# Shaping a minibinder against the cysteine protease Prp

The target is the ribosomal processing cysteine protease Prp from Mycoplasmatota, possibly a single domain of the full protein.

Target sequence: MIKYHVRKDQAITEVKVSGHANYAKHGEDIVCAAVSTATILTYNALERMGFKDNLNVSVSDGFFHLEVLKPNEFLGYLLDNLEDTLHQLELQYPKYIKYQKEG

Starting design: DEDDDELDDDEIAALAEAFAQVLSNYYRLMNKMIKNSDGGDEEVKKFIKTLEEIAEDAARTFLRIAKRRFR

Predicted structure:
């Protein structure tokens, strides 16, 4: 199961996504591919806009963690878009992706 | 075990639907930026261009990621 979490202080300050490397089942591998694509495309856009120094990003097999060090308007639009994309995937595939609440 | 190294029709439809969710959200963001732009702000133009390039890359990225499930 894919889990994602977003922390906000007026704007998104942290995004965590995990479990998207698990290709064990037909439905899981499709949703994992979509989630992996969304995270990769978002990071690529952030790099192209020159926000590499605005962020602290950790990527490993089935784990994506992004922290905002220096906020920016367009950086915010990209992270809001990632959150909304993950949410739409959750609504459509609730068995395979779920928002993980903080403690 | 099966020599099906390609997706069947049902798998292709499911992939297209999941991928369409990702793309449609990028398209919605791009439309918001275009609608809110007066057409003169270079930062907004660069952002819109970036989103367009991301949308063009999306299919290749998605297919590469999806095809690895068959290995």
């Amino acid at each position: 199961m894919i889990k994602y979490h977003v922390r906000k202080d007026q704007a998104i300050t942290e995004v965590k996504v995990s479990g998207h490397a698990n290709y064990a089942k037909h439905g899981e591998d499709i949703v994992c591919a979509a989630v992996s694509t969304a995270t990769i495309l978002t990071y690529n856009a952030l790099e192209r806009m020159g926000f590499k120094d605005n962020l602290n990003v950790s990527v490993s097999d089935g784990f994506f963690h992004l922290e905002v060090l220096k906020p920016n308007e367009f950086l915010g639009y990209l992270l809001d878009n990632l959150e909304d994309t993950l949410h739409q995937l959750e609504l459509q595939y609730p068995k395979y992706i779920k928002y993980q609440k903080e403690g | 075990d099966e020599d099906d190294d390609e997706l069947d029709d049902d798998e292709i439809a499911a992939l297209a639907e999941a991928f369409a969710q990702v793309l449609s959200n990028y398209y919605r963001l791009m439309n918001k930026m275009i609608k809110n732009s007066d057409g003169g702000d270079e930062e907004v133009k660069k952002f819109i261009k970036t989103l367009e390039e991301i949308a063009e890359d999306a299919a290749r990225t998605f297919l590469r990621i999806a095809k690895r499930r068959f290995r």

The starting design is a 71-residue minibinder that lays two helices against a mostly helical surface. Helix 1 runs from target H26 and I30, past target Y93 and T85, to target Y77. Helix 2 returns across target F74, M49 and L41, and its acidic E53 and D57 form salt bridges with target R48.

All structures and binding effects described here are computed, not measured. Each mutant carries one or two edits to the binder and is compared with the best design so far.

## The edges of the interface and the region around target R48

With A14R and K46S, the binder is predicted to bind less tightly. Binder A14 rests on target I30 and binder K46 on target M49, so one edit brings a long, charged side chain to a hydrophobic contact while the other shortens a side chain that provides one. The mutant cannot be positioned reliably, and either edit could be responsible.

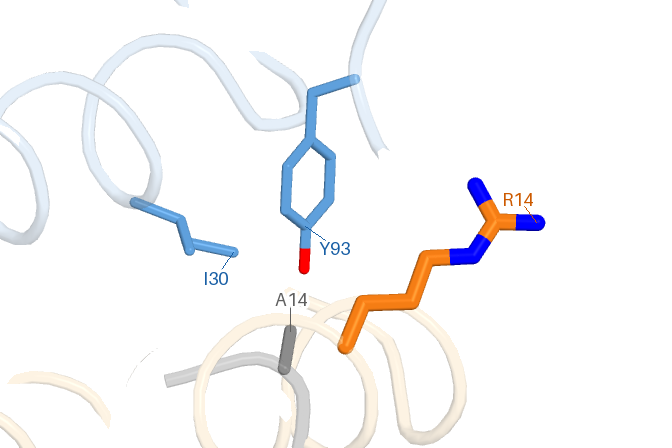
A14R is shown with target I30 and Y93, with the old side chain in gray, the new one in orange and target residues in blue. Each close-up shows one of several predicted models, with close polar atoms joined by dashes; the text counts only contacts that most of the models share.

L7Y and D57E, when placed in the starting design, shift predicted binding favorably. Position 7, in a loop, makes no lasting target contact with either side chain. At position 57, glutamate keeps the salt bridge to target R48 and, being one methylene longer, also reaches target L41. Binder F19 settles against target A33 and A34, while binder E17 loses its hydrogen bond to target Q92. The contacts point toward D57E, though this mutant cannot separate the edits. Both are carried forward.

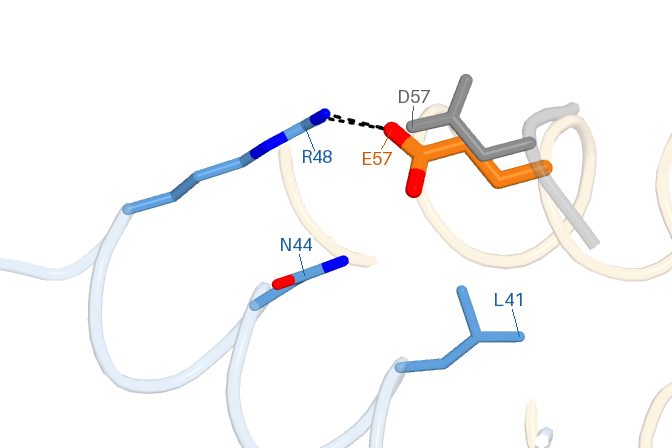
D57E is shown with target L41, N44 and R48.

The computed effect of E17N and F47M, judged against the best design so far, is a large reduction in binding. Binder E17 only grazes target Q92 and Y93, whereas binder F47 lies against target M49, F74, Y77 and L78. A flexible methionine may fill that hydrophobic patch less well than a flat ring. This remains a guess, since the edits come together and the modelled arrangement is uncertain.

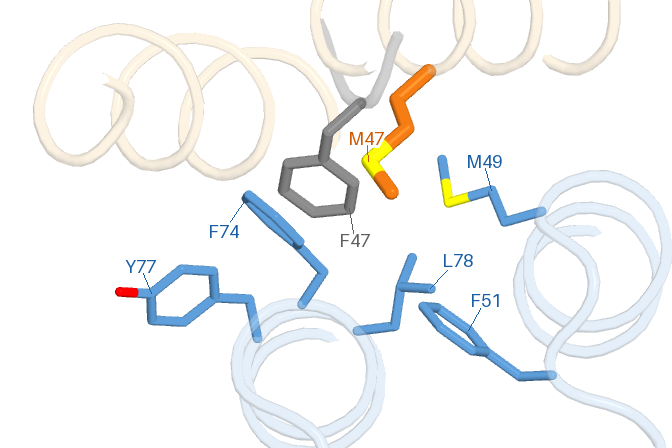
F47M is shown with target M49, F51, F74, Y77 and L78.

The model's verdict on T50A is severely impaired binding. Threonine at this position in helix 2 fits against target A45, R48 and M49. Alanine loses target A45 and only brushes the other two, probably leaving a gap that the branched side chain fills.

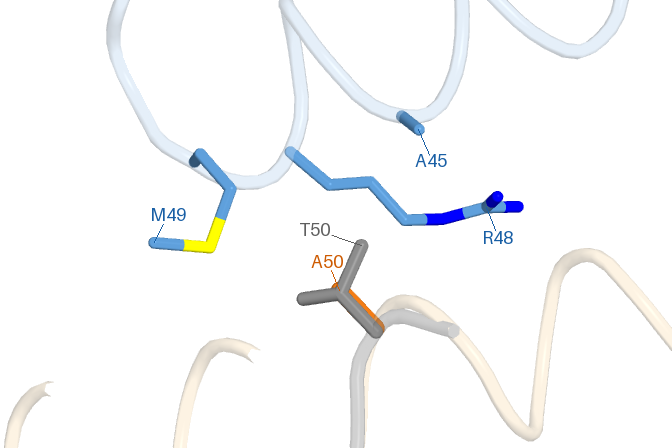
T50A is shown with target A45, R48 and M49.

The way I read the prediction, E17D with E57A is a large loss for binding. The edit at position 17 changes only a glancing contact. Alanine at 57, however, gives up both the salt bridge to target R48 and the contact with target L41. Binder A58 now meets target L41, but binder F19 slips off target A33 and A34, and binder T61 off target T37. Removing the glutamate at 57 is the likelier cause, although it is not tested alone here.

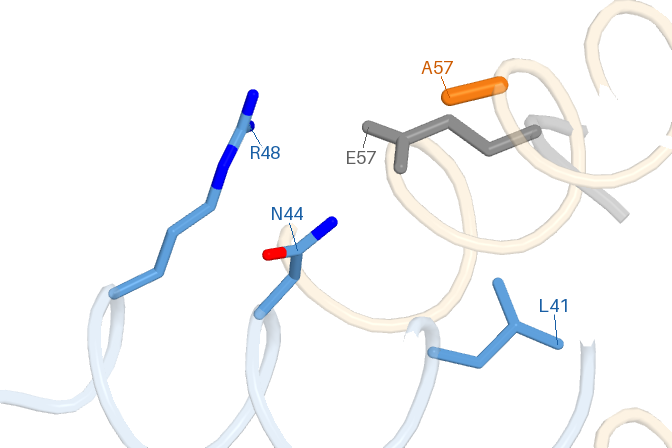
E57A is shown with target L41, N44 and R48.

## Along helix 1 and across to helix 2

Should A18G and F47M be made, recognition of the target is expected to deteriorate sharply. Binder A18 touches target Y93 and hydrogen-bonds to it through the backbone. Glycine removes the methyl group and tends to loosen a helix, while methionine again replaces the ring at 47. No dependable binding geometry emerges. Both mutants containing F47M fare badly, which is suggestive, but each carries a second edit.

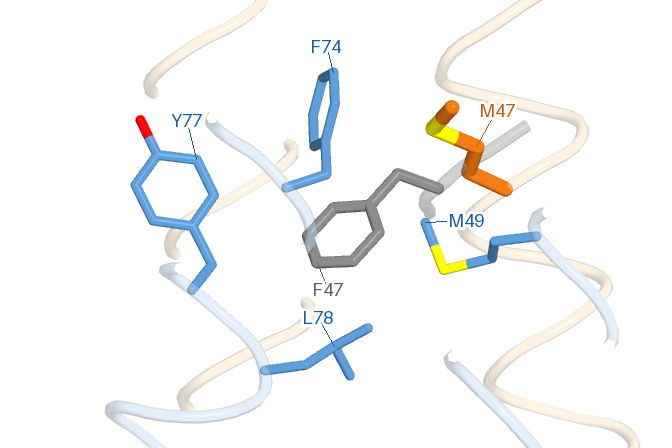
F47M is shown with target M49, F74, Y77 and L78.

With F19W and Q21E, the modelled binder holds the target far less tightly. Binder F19 covers target A33, A34 and T37, but the larger tryptophan keeps only A34, perhaps because it fits this surface poorly. Glutamate at 21 retains the contact with target Q88, adds target L89 and hydrogen-bonds to target Q92. Meanwhile binder E57 leaves target L41 and binder T61 leaves target T37. New contacts in one place need not make up for losses in another.

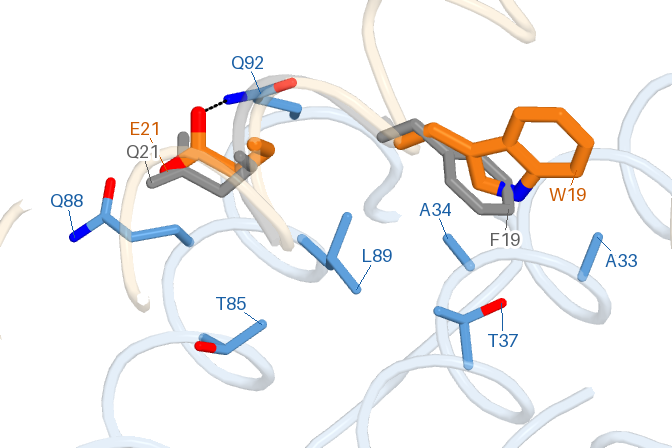
Q21E and F19W are shown with target A33, A34, T37, Q88, L89 and Q92.

A18L, when placed in the best design so far, shifts computed binding unfavorably. Alanine reaches only target Y93, while leucine extends to target I30, A34 and L89 as well, and binder N25 gains a hydrogen bond to target Q88. In exchange, binder F19 loses target A33 and A34, and the backbone of binder A14 loses its hydrogen bond to target Y93. In this sequence, the added bulk seems to cost the neighbours more than it contributes.

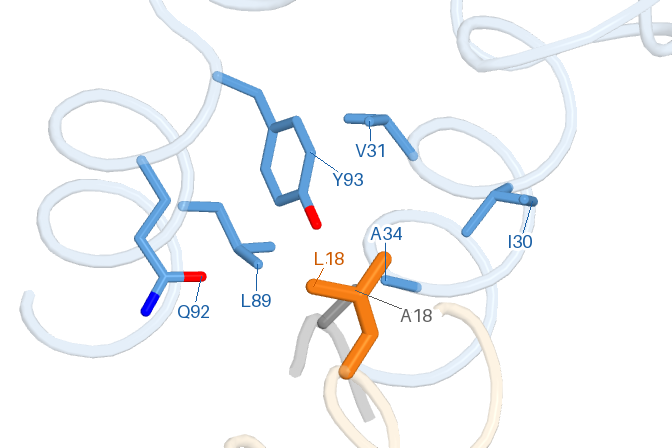
A18L is shown with target I30, A34, L89 and Y93.

The predicted effect of I54F and F70L is a steep reduction in binding. Binder I54 nestles against target L41, N44 and A45, where a rigid aromatic ring may be too large. Binder F70 sits in a loop and has no persistent contact with the target. The model cannot settle on a placement for this mutant, so crowding at 54 is only a possibility.

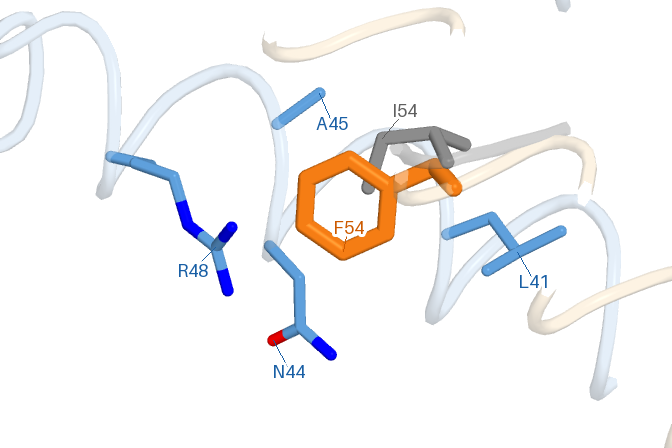
I54F is shown with target L41, N44, A45 and R48.

For L29Y, the model reports greatly impaired binding. Binder L29 lies against target Y77 and N81. Tyrosine is longer, flatter and tipped with a hydroxyl, and may not fit the same space, though the predicted complex is too uncertain to show a particular clash.

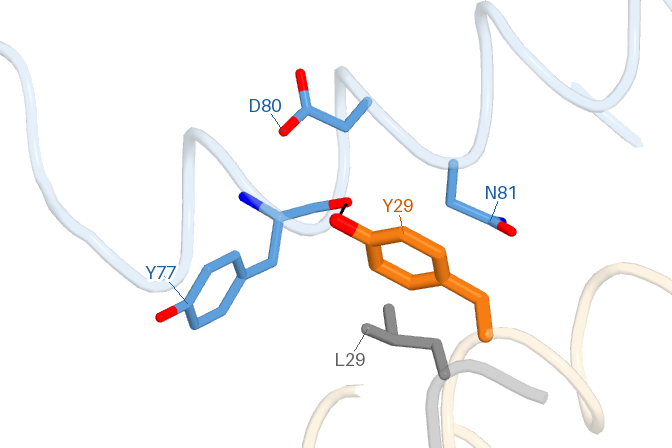
L29Y is shown with target Y77, D80 and N81.

As I see the prediction, N25H is a loss for binding. The asparagine amide hydrogen-bonds to target D84 and T85. Histidine leans on those residues and on target Q88 without forming the bonds, and binder E57 loses touch with target L41. This polar patch appears to reward well-aimed hydrogen bonds more than extra surface.

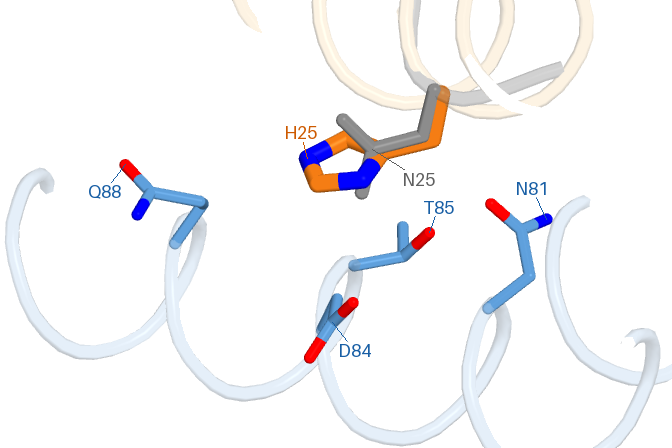
N25H is shown with target D84, T85 and Q88.

## Around target L41 and at the end of helix 1

Should E57D be made, predicted recognition of the target deteriorates greatly. Aspartate still pairs with target R48 but falls short of target L41, while binder F19 loses target A34 and binder T61 loses target T37. Because binder Y7 stays in place, this reversal isolates position 57. Together with the alanine result, it suggests that the position needs glutamate's reach as well as its charge.

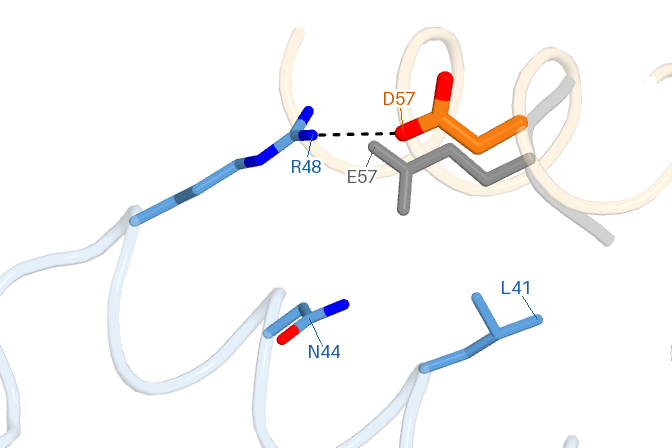
E57D is shown with target L41, N44 and R48.

With V22I, the binder is predicted to bind more tightly. Valine contacts target A38 and T85, whereas isoleucine, one carbon larger, meets target A34 and T37. Binder E57 gains a hydrogen bond to target N44, and binder Y26 loses one to target T42. A modest enlargement that keeps the branched, hydrophobic character seems to seat the binder better. V22I joins L7Y and D57E in the best design so far.

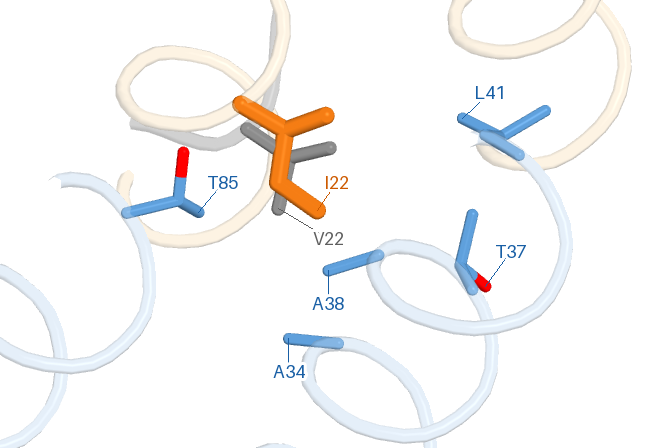
V22I is shown with target A34, T37, A38 and T85.

N36V, when placed in this design, shifts modelled binding very unfavorably. Neither asparagine nor valine maintains a target contact at this position in helix 1, so the contacts do not explain the result. An effect on the binder's own fold is possible, since valine is poorly suited to helices.

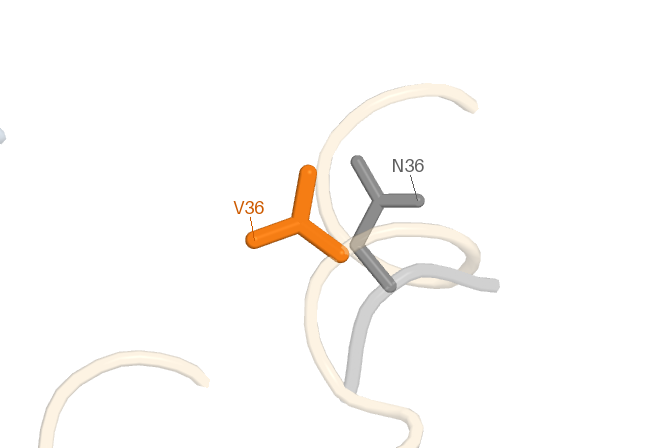
N36V is shown with no target residue close enough to be drawn.

The computed effect of N36V together with I54V is a large reduction in binding. Position 36 again stays clear of the target. Binder I54 by now touches target L41, N44, A45 and R48, and the shorter valine keeps only L41 and A45. Binder E57 also loses target L41 and its hydrogen bond to target N44. Since N36V does badly alone, the share due to I54V is unknown.

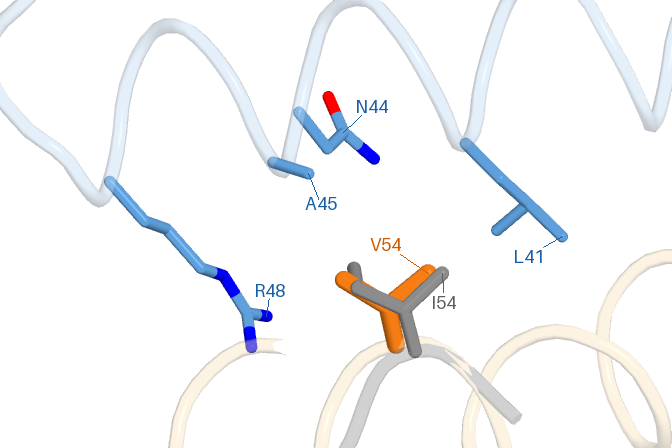
I54V is shown with target L41, N44, A45 and R48.

## Around the target's aromatic residues

The model's output for E43Y is essentially unaltered binding. Binder E43 rests on target F74, and tyrosine keeps that contact while adding target M49. The position seems to accept either a charged or an aromatic side chain, and the extra contact brings no clear benefit. The design keeps E43.

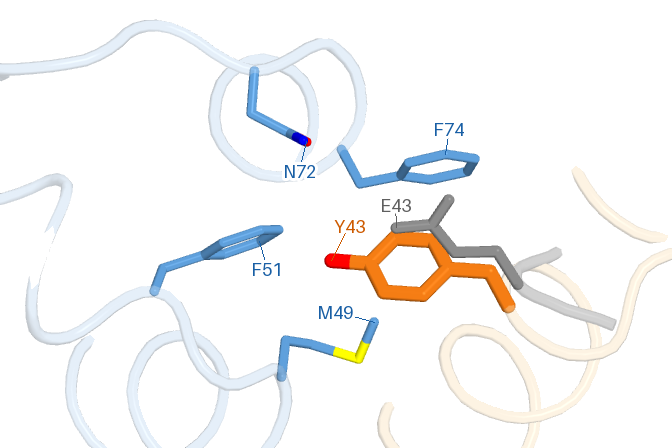
E43Y is shown with target M49 and F74.

To my reading, F47Y is a major predicted loss for binding. The edit adds only a hydroxyl, yet the ring leaves target Y77 and L78 for target F51, while keeping target M49 and F74. Binder L29 and K32 pick up target L78 and Y77, respectively, but binder E43, A18 and F19 all lose contacts. A polar tip is probably unwelcome in this hydrophobic patch, which appears to prefer an unsubstituted ring.

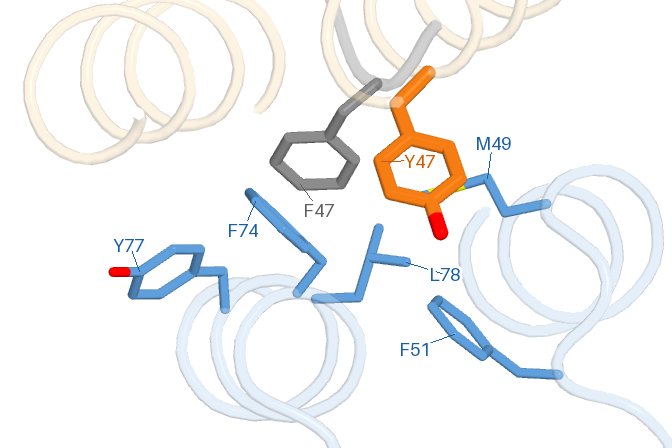
F47Y is shown with target M49, F51, F74, Y77 and L78.

Should F47Y and I54V be made together, recognition of the target is expected to decline steeply. Tyrosine again trades target Y77 and L78 for target F51, and valine at 54 loses target N44. Binder N36 gains a hydrogen bond to target Y77, but binder E43 and K46 come away from target F74 and M49. Trimming position 54 does not rescue the tyrosine, and its own effect remains unresolved.

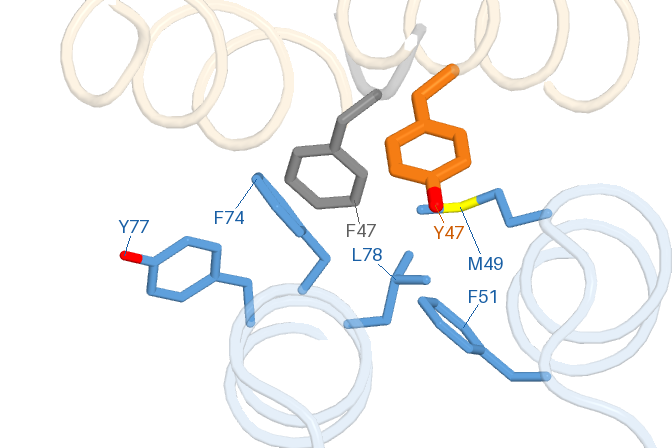
F47Y is shown in the double mutant with target M49, F51, F74, Y77 and L78.

With A18L and A58G, the binder is predicted to grip the target more tightly. Leucine again expands the contact with target Y93 to include target I30, A34 and L89, and binder N25 gains a hydrogen bond to target Q88. Position 58 only skims target L41 as either alanine or glycine. Binder F19 loses target A34, the backbone of binder A14 loses its bond to target Y93, and binder R28 loses its salt bridge to target D84.

A18L alone lowers predicted binding in the earlier design, but here both I22 and G58 are present in the binder. Either might help accommodate the leucine, or A58G might help independently, and the contacts do not decide the matter. Both edits are kept.

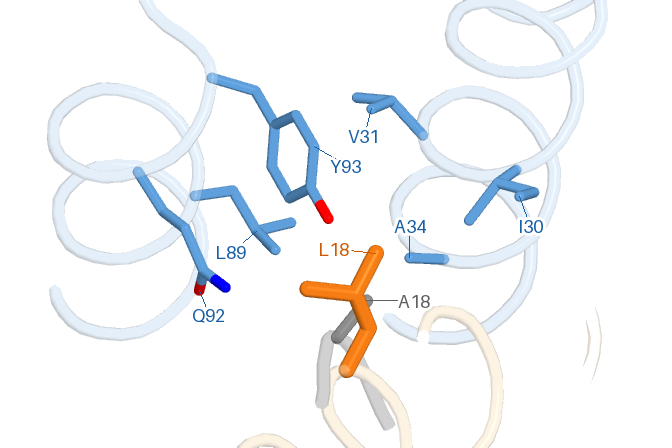
A18L is shown with target I30, A34, L89 and Y93.

## The whole interface

The best design overall carries L7Y, A18L, V22I, D57E and A58G. Its predicted binding is far better than that of the starting design, and its interface is modelled with confidence. In this complex, binder Y7 also reaches target I30.

Final design: DEDDDEYDDDEIAALAELFAQILSNYYRLMNKMIKNSDGGDEEVKKFIKTLEEIAEEGARTFLRIAKRRFR

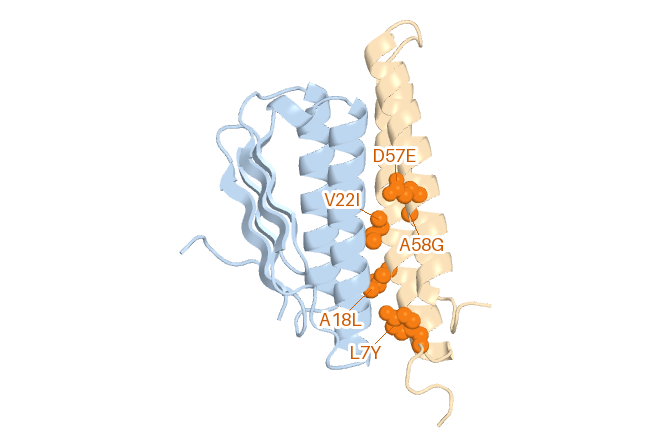
The final complex is shown with the target in pale blue, the binder in pale orange and the side chains that differ from the start as orange spheres.

On helix 2, the predictions favor phenylalanine at binder position 47, against target M49, F74, Y77 and L78, and threonine over alanine at 50. They favor glutamate at 57, long enough to touch target L41 while pairing with target R48. Isoleucine at 54 sits well in this region, though its replacements are never tested alone, and position 43 tolerates glutamate or tyrosine.

On helix 1, they favor isoleucine at 22 near target A34, leucine at 29 against target Y77, and a hydrogen-bonding asparagine at 25 facing target T85. Leucine at 18 covers the hydrophobic patch beside target Y93, but is favored only in the company of binder I22 and G58.

The predictions argue against shortening binder positions 50 or 57, putting tyrosine at 29 or 47, and using histidine at 25. They also disfavor valine at 36, even though it lies off the interface. Overall, they favor closely fitted hydrophobic side chains and polar groups of the right reach, with every new contact weighed against those it displaces.